The site considered here poses a mixed chemical problem: its helices present aromatic and aliphatic side chains right beside acidic and basic ones, so a binder must cover nonpolar surface while giving the nearby charges suitable partners. The target is a putative peptidoglycan-binding domain-containing protein from Akkermansia, possibly a single domain of it. All structures and binding effects described here are model predictions, not experimental findings.

Target sequence: MSTIEQKRNMGRAIVNFEARRDKNGHLAVYRMPAGDGGGEYEVAGINNGYHPGKARQLRNLIEAGQYEQAEREAADYIVEYTASAGAWLAGMGAVPEFYLRDTCFNAGPGGAARVLQMAVGAAVDGKVGPKTLDALSRYFRQHGSRGLLDALHVARWDYMEEKASRPSKKQFWKGWQNRMNNALKVAATI

Starting minibinder, 84 residues: MTKEETKKAVREFMKAKFDALEKEVDSDPNLTLEELLKKYSEIKKAAKKKFAGFKDKEEVKNAINEFRGRAYIIFFKWHMRKLQ

This is the structural model for those sequences.
Amino acid sequence: MSTIEQKRNMGRAIVNFEARRDKNGHLAVYRMPAGDGGGEYEVAGINNGYHPGKARQLRNLIEAGQYEQAEREAADYIVEYTASAGAWLAGMGAVPEFYLRDTCFNAGPGGAARVLQMAVGAAVDGKVGPKTLDALSRYFRQHGSRGLLDALHVARWDYMEEKASRPSKKQFWKGWQNRMNNALKVAATI
Amino acid sequence: MTKEETKKAVREFMKAKFDALEKEVDSDPNLTLEELLKKYSEIKKAAKKKFAGFKDKEEVKNAINEFRGRAYIIFFKWHMRKLQ
């Protein structure tokens, strides 16, 4: 089982992928371009369209100069938001857990469920039930934490590439590639 | 073409491409993560293009996707060498 400290490290790593920072390295409030989906601003990828309460709390902390608390609150919220991914991979190692939590924050819990199902050869319906968990358990027994990490990465690559095949999403493909490869590299140090 | 003939044609193409990719992984110590994933994507794109005229579109897609497991093995081989 991942420890509370390991989970906090995972949250901090995801904050670092998402964060806009000022010239002193502090979390900044990022005002999103028009049409960027659901909100006016975000802090560490936590936008006020999807996360209105948390986004407001983080903005207030930043405006009050409480930058370290904003870091902790953002990281802790990301761990909470990605808790289902953590639960699915419980006991299978912190490395693949981090990778799937990053997938969950980036593509949502439904996207993470589909990526998991693709990786372990389960029915890809976005609903992690007993059949998915059984397939995951068998895959983990055969291939270990490192093999599961690599399966998740290739599955996530396929998942995001298919999304990027749509004309309205094509411009995001390079950024998604970079995110996935950075997540893999950071996972190796968890 | 029958479903079985479609599967066989796609499988032969994909096997040849992944055999070549695995040989490249085995022989090129400087192959980067980005290069490996680009080559993987190009194999899938080439298969989609080669079999675009086949009537059974879903069977072509399924046969291509069967090779995701082979891709995991090749990627794992690459990854383990980079960690040594």

The binder meets the target with its second and third helices. Each mutant carries one substitution, made in the best design so far and compared with it.

## Mutant 1: H79->R

Binder H79, in helix 3, rests against target D150 and hydrogen-bonds to it. With H79->R, predicted binding gets worse. Arginine forms a salt bridge with D150 but also lies against the like-charged target R146, and repulsion may outweigh the gain. Elsewhere, binder E34 loses its salt bridge to target K185, and binder L33 and F76 lose contact with target L184 and G147, respectively. The starting design is kept.

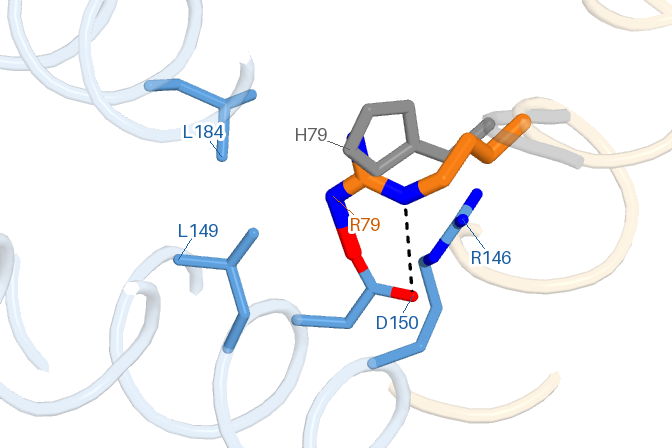
H79->R near target R146, L149, D150 and L184, with the old side chain gray, the new one orange and target residues blue. Dashes in these pictures mark polar contacts in a single prediction; the text counts only contacts that most of the models share.

## Mutant 2: K38->L

Binder K38, in helix 2, has no persistent contact with the target. Relative to the starting design, K38->L makes the predicted interaction stronger. Leucine only grazes target W157 and Q177, which hardly explains the gain. A nonpolar side chain that favors helices may suit this spot beside a tryptophan. L38 is carried forward.

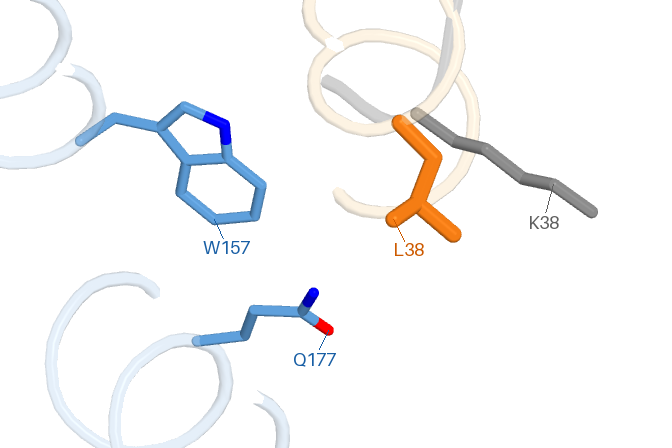
K38->L with target W157 and Q177.

## Mutant 3: L37->W

In the best design so far, binder L37 of helix 2 lies against target W157. The L37->W mutant is expected to bind far more weakly. It has no reliably modelled binding arrangement, so new contacts cannot be assigned. A large, rigid indole plausibly does not fit in the space beside W157. L37 stays.

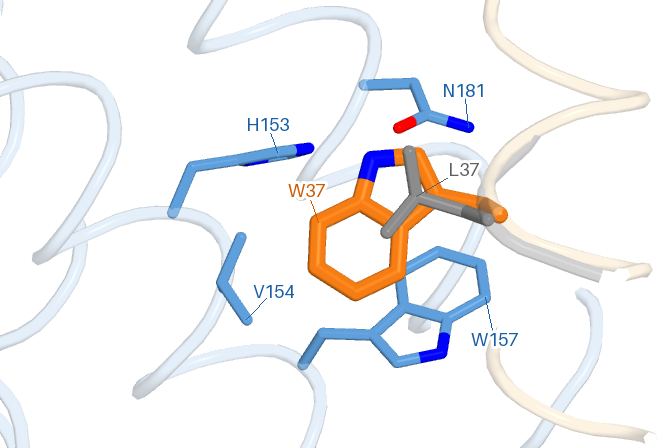
L37->W laid onto the earlier design's pose, with target H153, V154, W157 and N181.

## Mutant 4: L38->F

Binder L38 brushes target W157 and Q177. The L38->F change seems to hurt predicted binding. Phenylalanine keeps no lasting contact with the target, which suggests that hydrophobicity alone is not enough here and that side-chain shape matters. Leucine is retained.

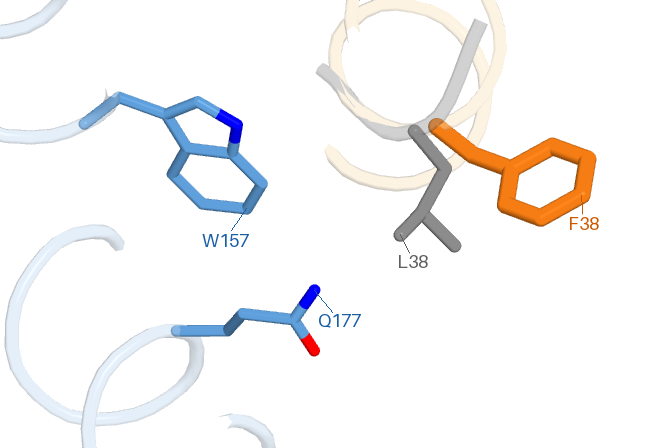
L38->F with target W157 and Q177.

## Mutant 5: L37->H

Histidine next replaces binder L37, the leucine against target W157. This substitution, L37->H, greatly weakens computed binding. As with tryptophan, the binder cannot be placed with confidence. Histidine is much smaller, so bulk is probably not the whole problem: a rigid ring may sit badly here, and its polarity may add to the cost. The substitution is dropped.

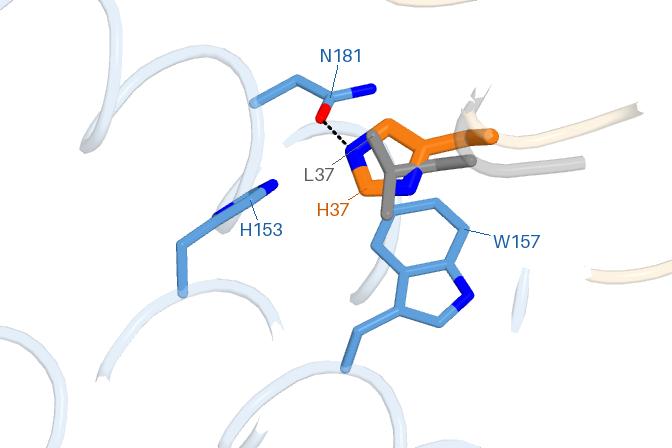
L37->H with target H153, W157 and N181.

## Mutant 6: F76->I

Binder F76, in helix 3, covers target R146 and G147. For the F76->I mutant, predicted binding is far weaker than that of the best design so far. Isoleucine touches G147 and D150 but no longer R146. A flat ring can lie along an arginine side chain and over the surface left open by a glycine, which the shorter, branched isoleucine probably does less well. F76 stays.

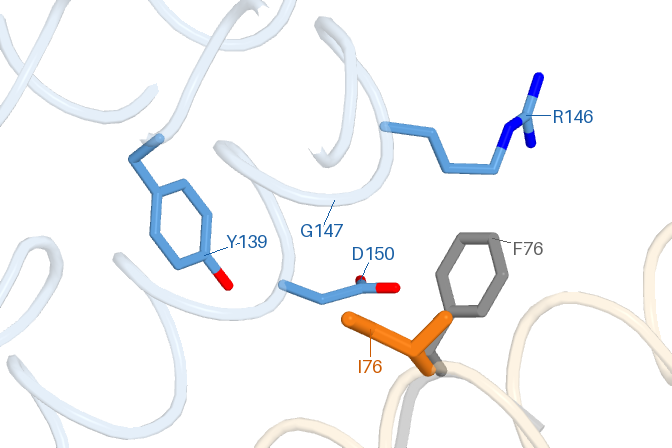
F76->I with target Y139, R146, G147 and D150.

## Mutant 7: Y72->F

Binder Y72, in helix 3, hydrogen-bonds to the backbone of target M118 and A119 and sits against A119, A151 and V154. When it comes to Y72->F, modelled binding gets much worse. Phenylalanine preserves the nonpolar contacts but loses the hydrogen bonds. Because only the hydroxyl is removed, the comparison points to that group as an important anchor. Tyrosine is retained.

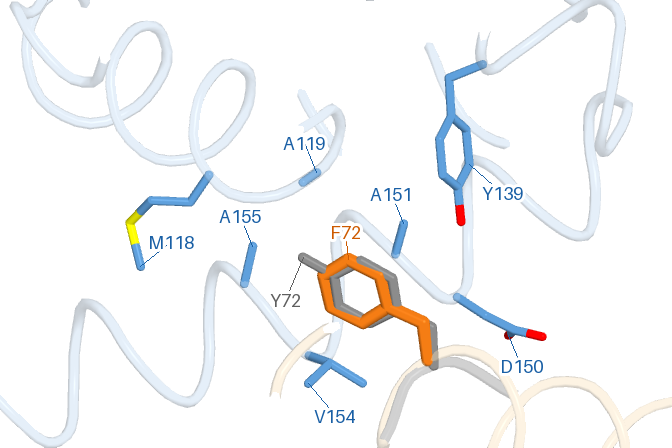
Y72->F with target M118, A119, A151 and V154.

## Mutant 8: L38->R

Binder L38, in light contact with target W157 and Q177, is exchanged for arginine. Relative to the best design so far, L38->R makes the predicted interaction weaker. Like lysine and phenylalanine, arginine finds no stable partner on the target. A moderately sized aliphatic residue appears preferable, although such sparse contacts leave the reason uncertain. L38 stays.

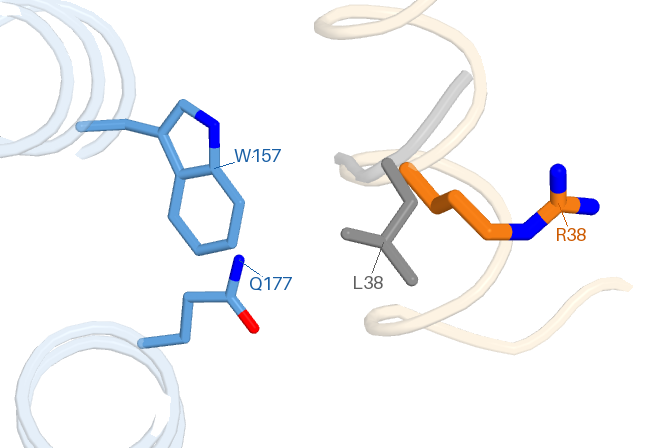
L38->R with target W157 and Q177.

## Mutant 9: K44->M

Binder K44, in helix 2, forms salt bridges with target D158 and E161. The K44->M mutant is expected to show much weaker binding. No dependable pose emerges for it. Methionine has a similar shape to lysine but no charge, so the likely cause is that these acidic residues lose their positive partner. K44 is kept.

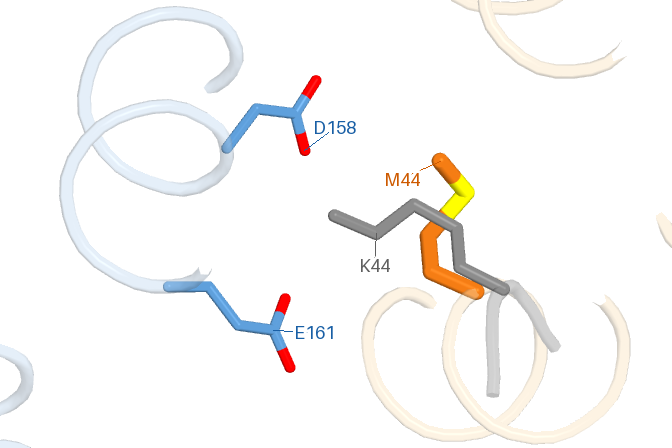
K44->M with target D158 and E161.

## Mutant 10: K48->R

Binder K48, further along helix 2, makes only glancing contact with target E162. The K48->R change seems to hurt predicted binding badly. Arginine grazes E161 instead, and binder F75 loses contact with target D150 and L184. The charge is unchanged, and the local contacts do not explain so large an effect. Lysine stays.

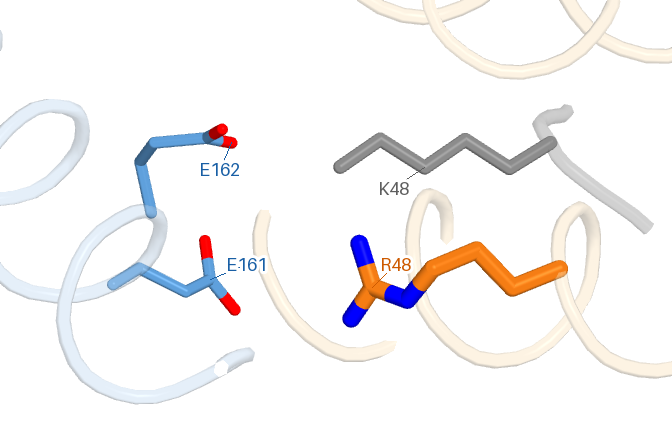
K48->R with target E161 and E162.

## Mutant 11: R68->K

Binder R68, in helix 3, lies against target M118 and forms a salt bridge with D158. R68->K in the binder sharply weakens computed binding. Lysine keeps the salt bridge but loses M118, and the binder shifts. Binder L33 moves from target N181 and L184 to H153, and binder Y40 leaves V154, while binder E34 and L38 settle against N181 and W157, respectively. Arginine's longer reach and flat guanidinium group probably help set the pose in a way that charge alone cannot. R68 is retained.

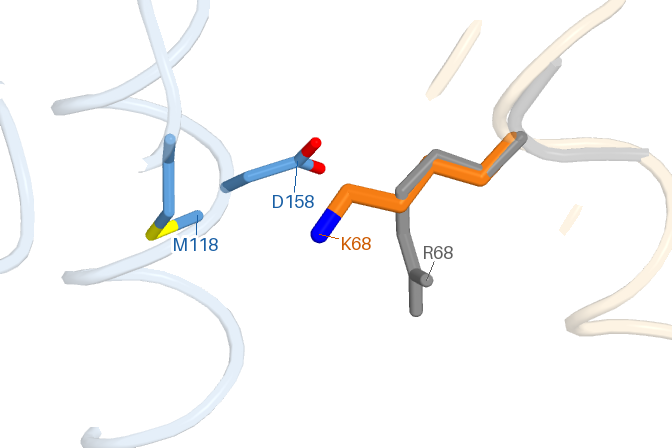
R68->K with target M118 and D158, the old binder laid onto the new pose.

## Mutant 12: L37->A

Alanine shortens the side chain that binder L37 presents to target W157. For L37->A, predicted binding is on par with that of the best design so far. Alanine still touches W157. Binder Y72 gains contact with target Y139, while binder F75 loses D150 and L184. The position apparently tolerates a small aliphatic residue far better than a ring, and leucine's extra carbons may contribute little. With no clear gain, L37 is kept.

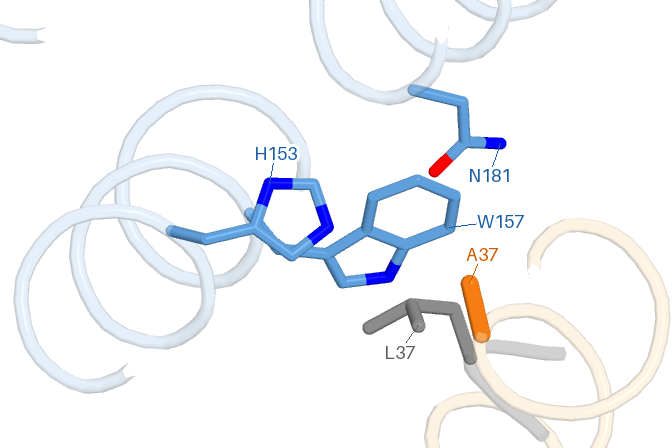
L37->A with target H153, W157 and N181.

## Mutant 13: S41->K

Binder S41, in helix 2, hydrogen-bonds to target W157 and E161. With S41->K, predicted binding gets far worse, and the binder's placement becomes uncertain. Lysine could in principle pair with E161, but it is probably too long for a spot where serine already reaches the target. Serine stays.

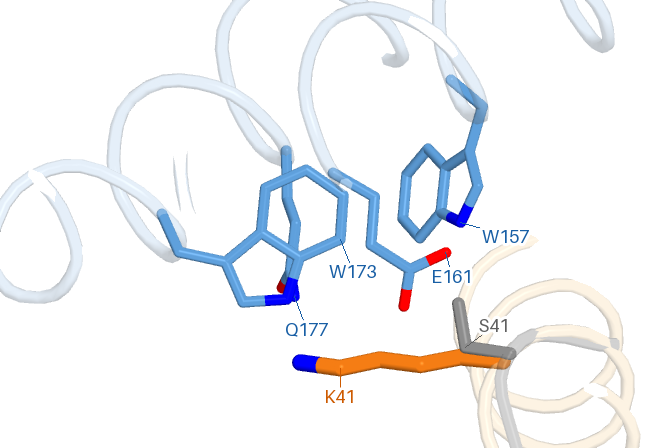
S41->K laid onto the earlier design's pose, with target W157, E161, W173 and Q177.

## Mutant 14: F75->W

Binder F75, in helix 3, nestles among target D150, H153, V154 and L184. Relative to the best design so far, F75->W makes the modelled interaction much weaker. Tryptophan keeps D150 and V154 and gains A151, but loses H153 and L184. The pose shifts: binder L37, L38 and R68 make new close contacts, while binder L33 leaves target N181 and L184 and binder Y40 leaves V154. The larger ring seems to fit only by displacing the binder. F75 is retained.

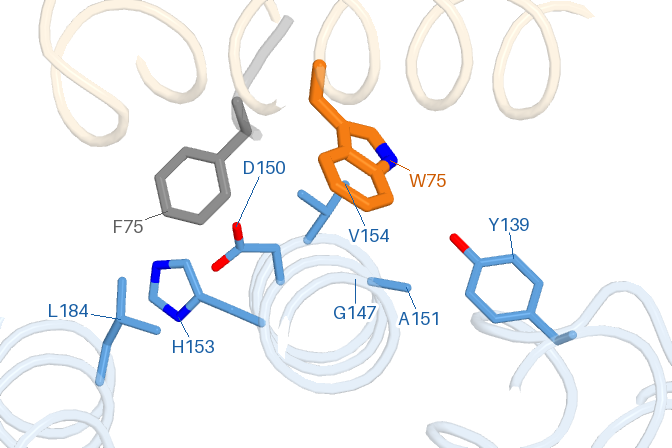
F75->W with target D150, A151, H153, V154 and L184.

## Mutant 15: Y72->R

Binder Y72 combines hydrogen bonds to the target backbone at M118 and A119 with ring contacts to A119, A151 and V154. The Y72->R mutant is expected to bind far more weakly. Arginine hydrogen-bonds to the M118 backbone but makes none of the nonpolar contacts. Together with Y72->F, this suggests that the position needs both a ring and a hydrogen-bonding tip. Y72 stays.

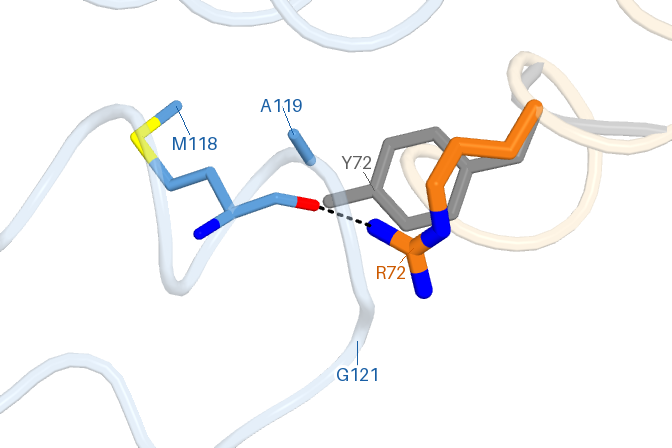
Y72->R with target M118, A119 and G121, the old binder laid onto the new pose.

## Mutant 16: S41->T

Threonine adds a methyl group to binder S41, the hydrogen-bond partner of target W157 and E161. The S41->T change seems to hurt predicted binding severely. The bond to W157 survives and the bond to E161 is lost, while binder H79 gains contact with target R146. The methyl may crowd the site or turn the hydroxyl away, consistent with the limited room inferred from lysine. Serine is kept.

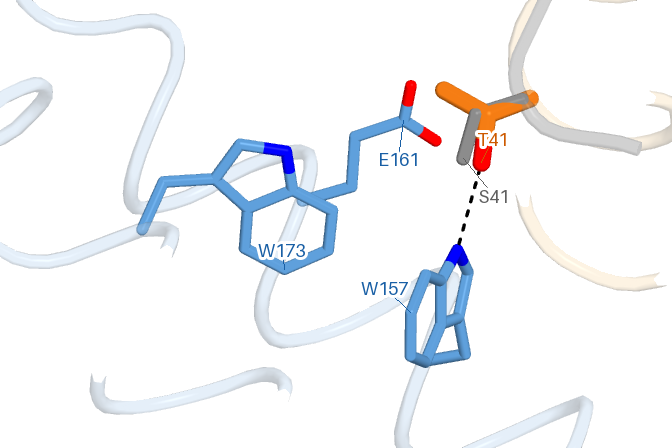
S41->T with target W157, E161 and W173.

## Mutant 17: L37->M

Binder L37, against target W157, is exchanged for methionine. L37->M in the binder strengthens computed binding. Methionine touches both W157 and H153, the latter a contact that leucine made in the starting design but not after K38->L. Its flexible, unbranched chain can probably follow these target rings where tryptophan and histidine cannot fit and alanine falls short. M37 is carried forward alongside L38.

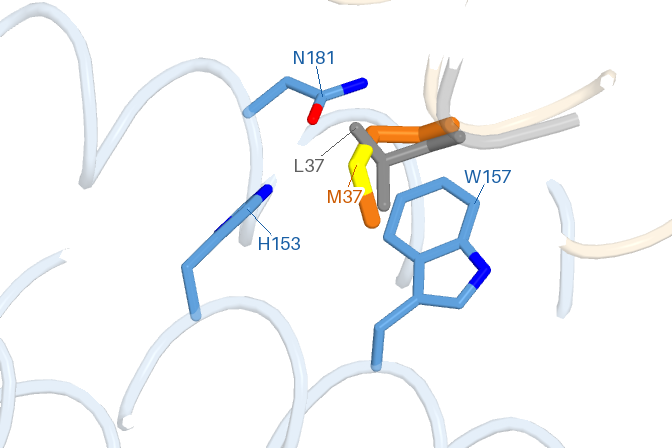
L37->M with target H153, W157 and N181.

## Mutant 18: H79->R

H79->R is now made in the design containing M37 and L38, where binder H79 still touches and hydrogen-bonds to target D150. Predicted binding is weaker than that of the best design so far. Arginine again forms a salt bridge with D150 while lying close to target R146. Binder F76 loses R146 and G147, and binder L83 also loses R146. The same result in both backgrounds supports the inference that a positive charge is poorly placed here. H79 stays.

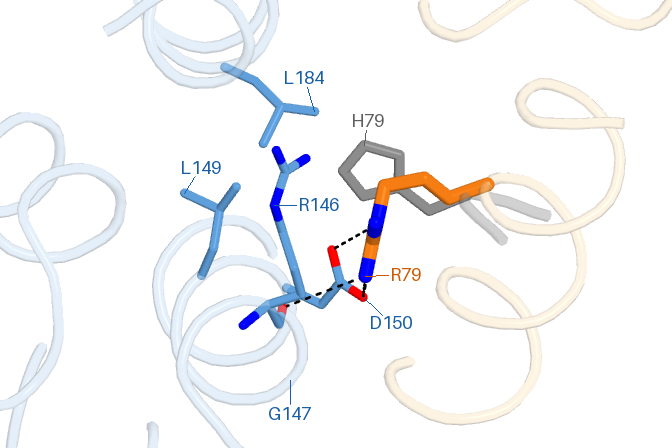
H79->R with target R146, G147, D150 and L184.

## Overall design and site preferences

The best design overall is mutant 17, which carries K38->L and L37->M. It is predicted to bind far better than the starting design, and its interface is modelled with confidence.

Final sequence: MTKEETKKAVREFMKAKFDALEKEVDSDPNLTLEELMLKYSEIKKAAKKKFAGFKDKEEVKNAINEFRGRAYIIFFKWHMRKLQ

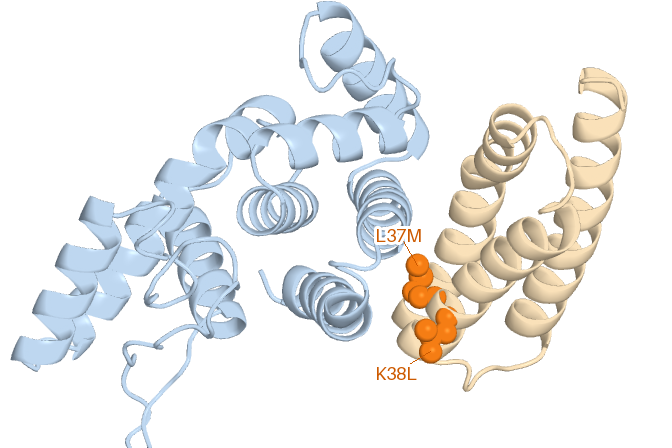
The final complex, with the target pale blue, the binder pale orange and the side chains that differ from the start as orange spheres.

On binder helix 2, the predictions favor a flexible nonpolar methionine at position 37 against target H153 and W157, a small serine at 41 bonding to W157 and E161, and a positive lysine at 44 for D158 and E161. They also favor leucine at 38 and lysine at 48, though contacts explain neither well.

On helix 3, they favor arginine at 68 for target D158, and tyrosine at 72, with its hydroxyl on the M118 and A119 backbone and its ring against A119, A151 and V154. Phenylalanine suits both 75, beside H153, V154 and L184, and 76, over R146 and G147, while histidine at 79 suits D150. Binder L33, E34, Y40 and L83 also contact the target, but their preferences are untested.

The predictions argue against rings at 37, larger side chains at 41 and 75, losing the charge at 44, losing either ring or hydroxyl at 72, a branched aliphatic residue at 76, and a positive charge at 79 beside target R146. Even lysine and arginine are not interchangeable at 48 or 68, so this target appears to select for side-chain shape as well as charge.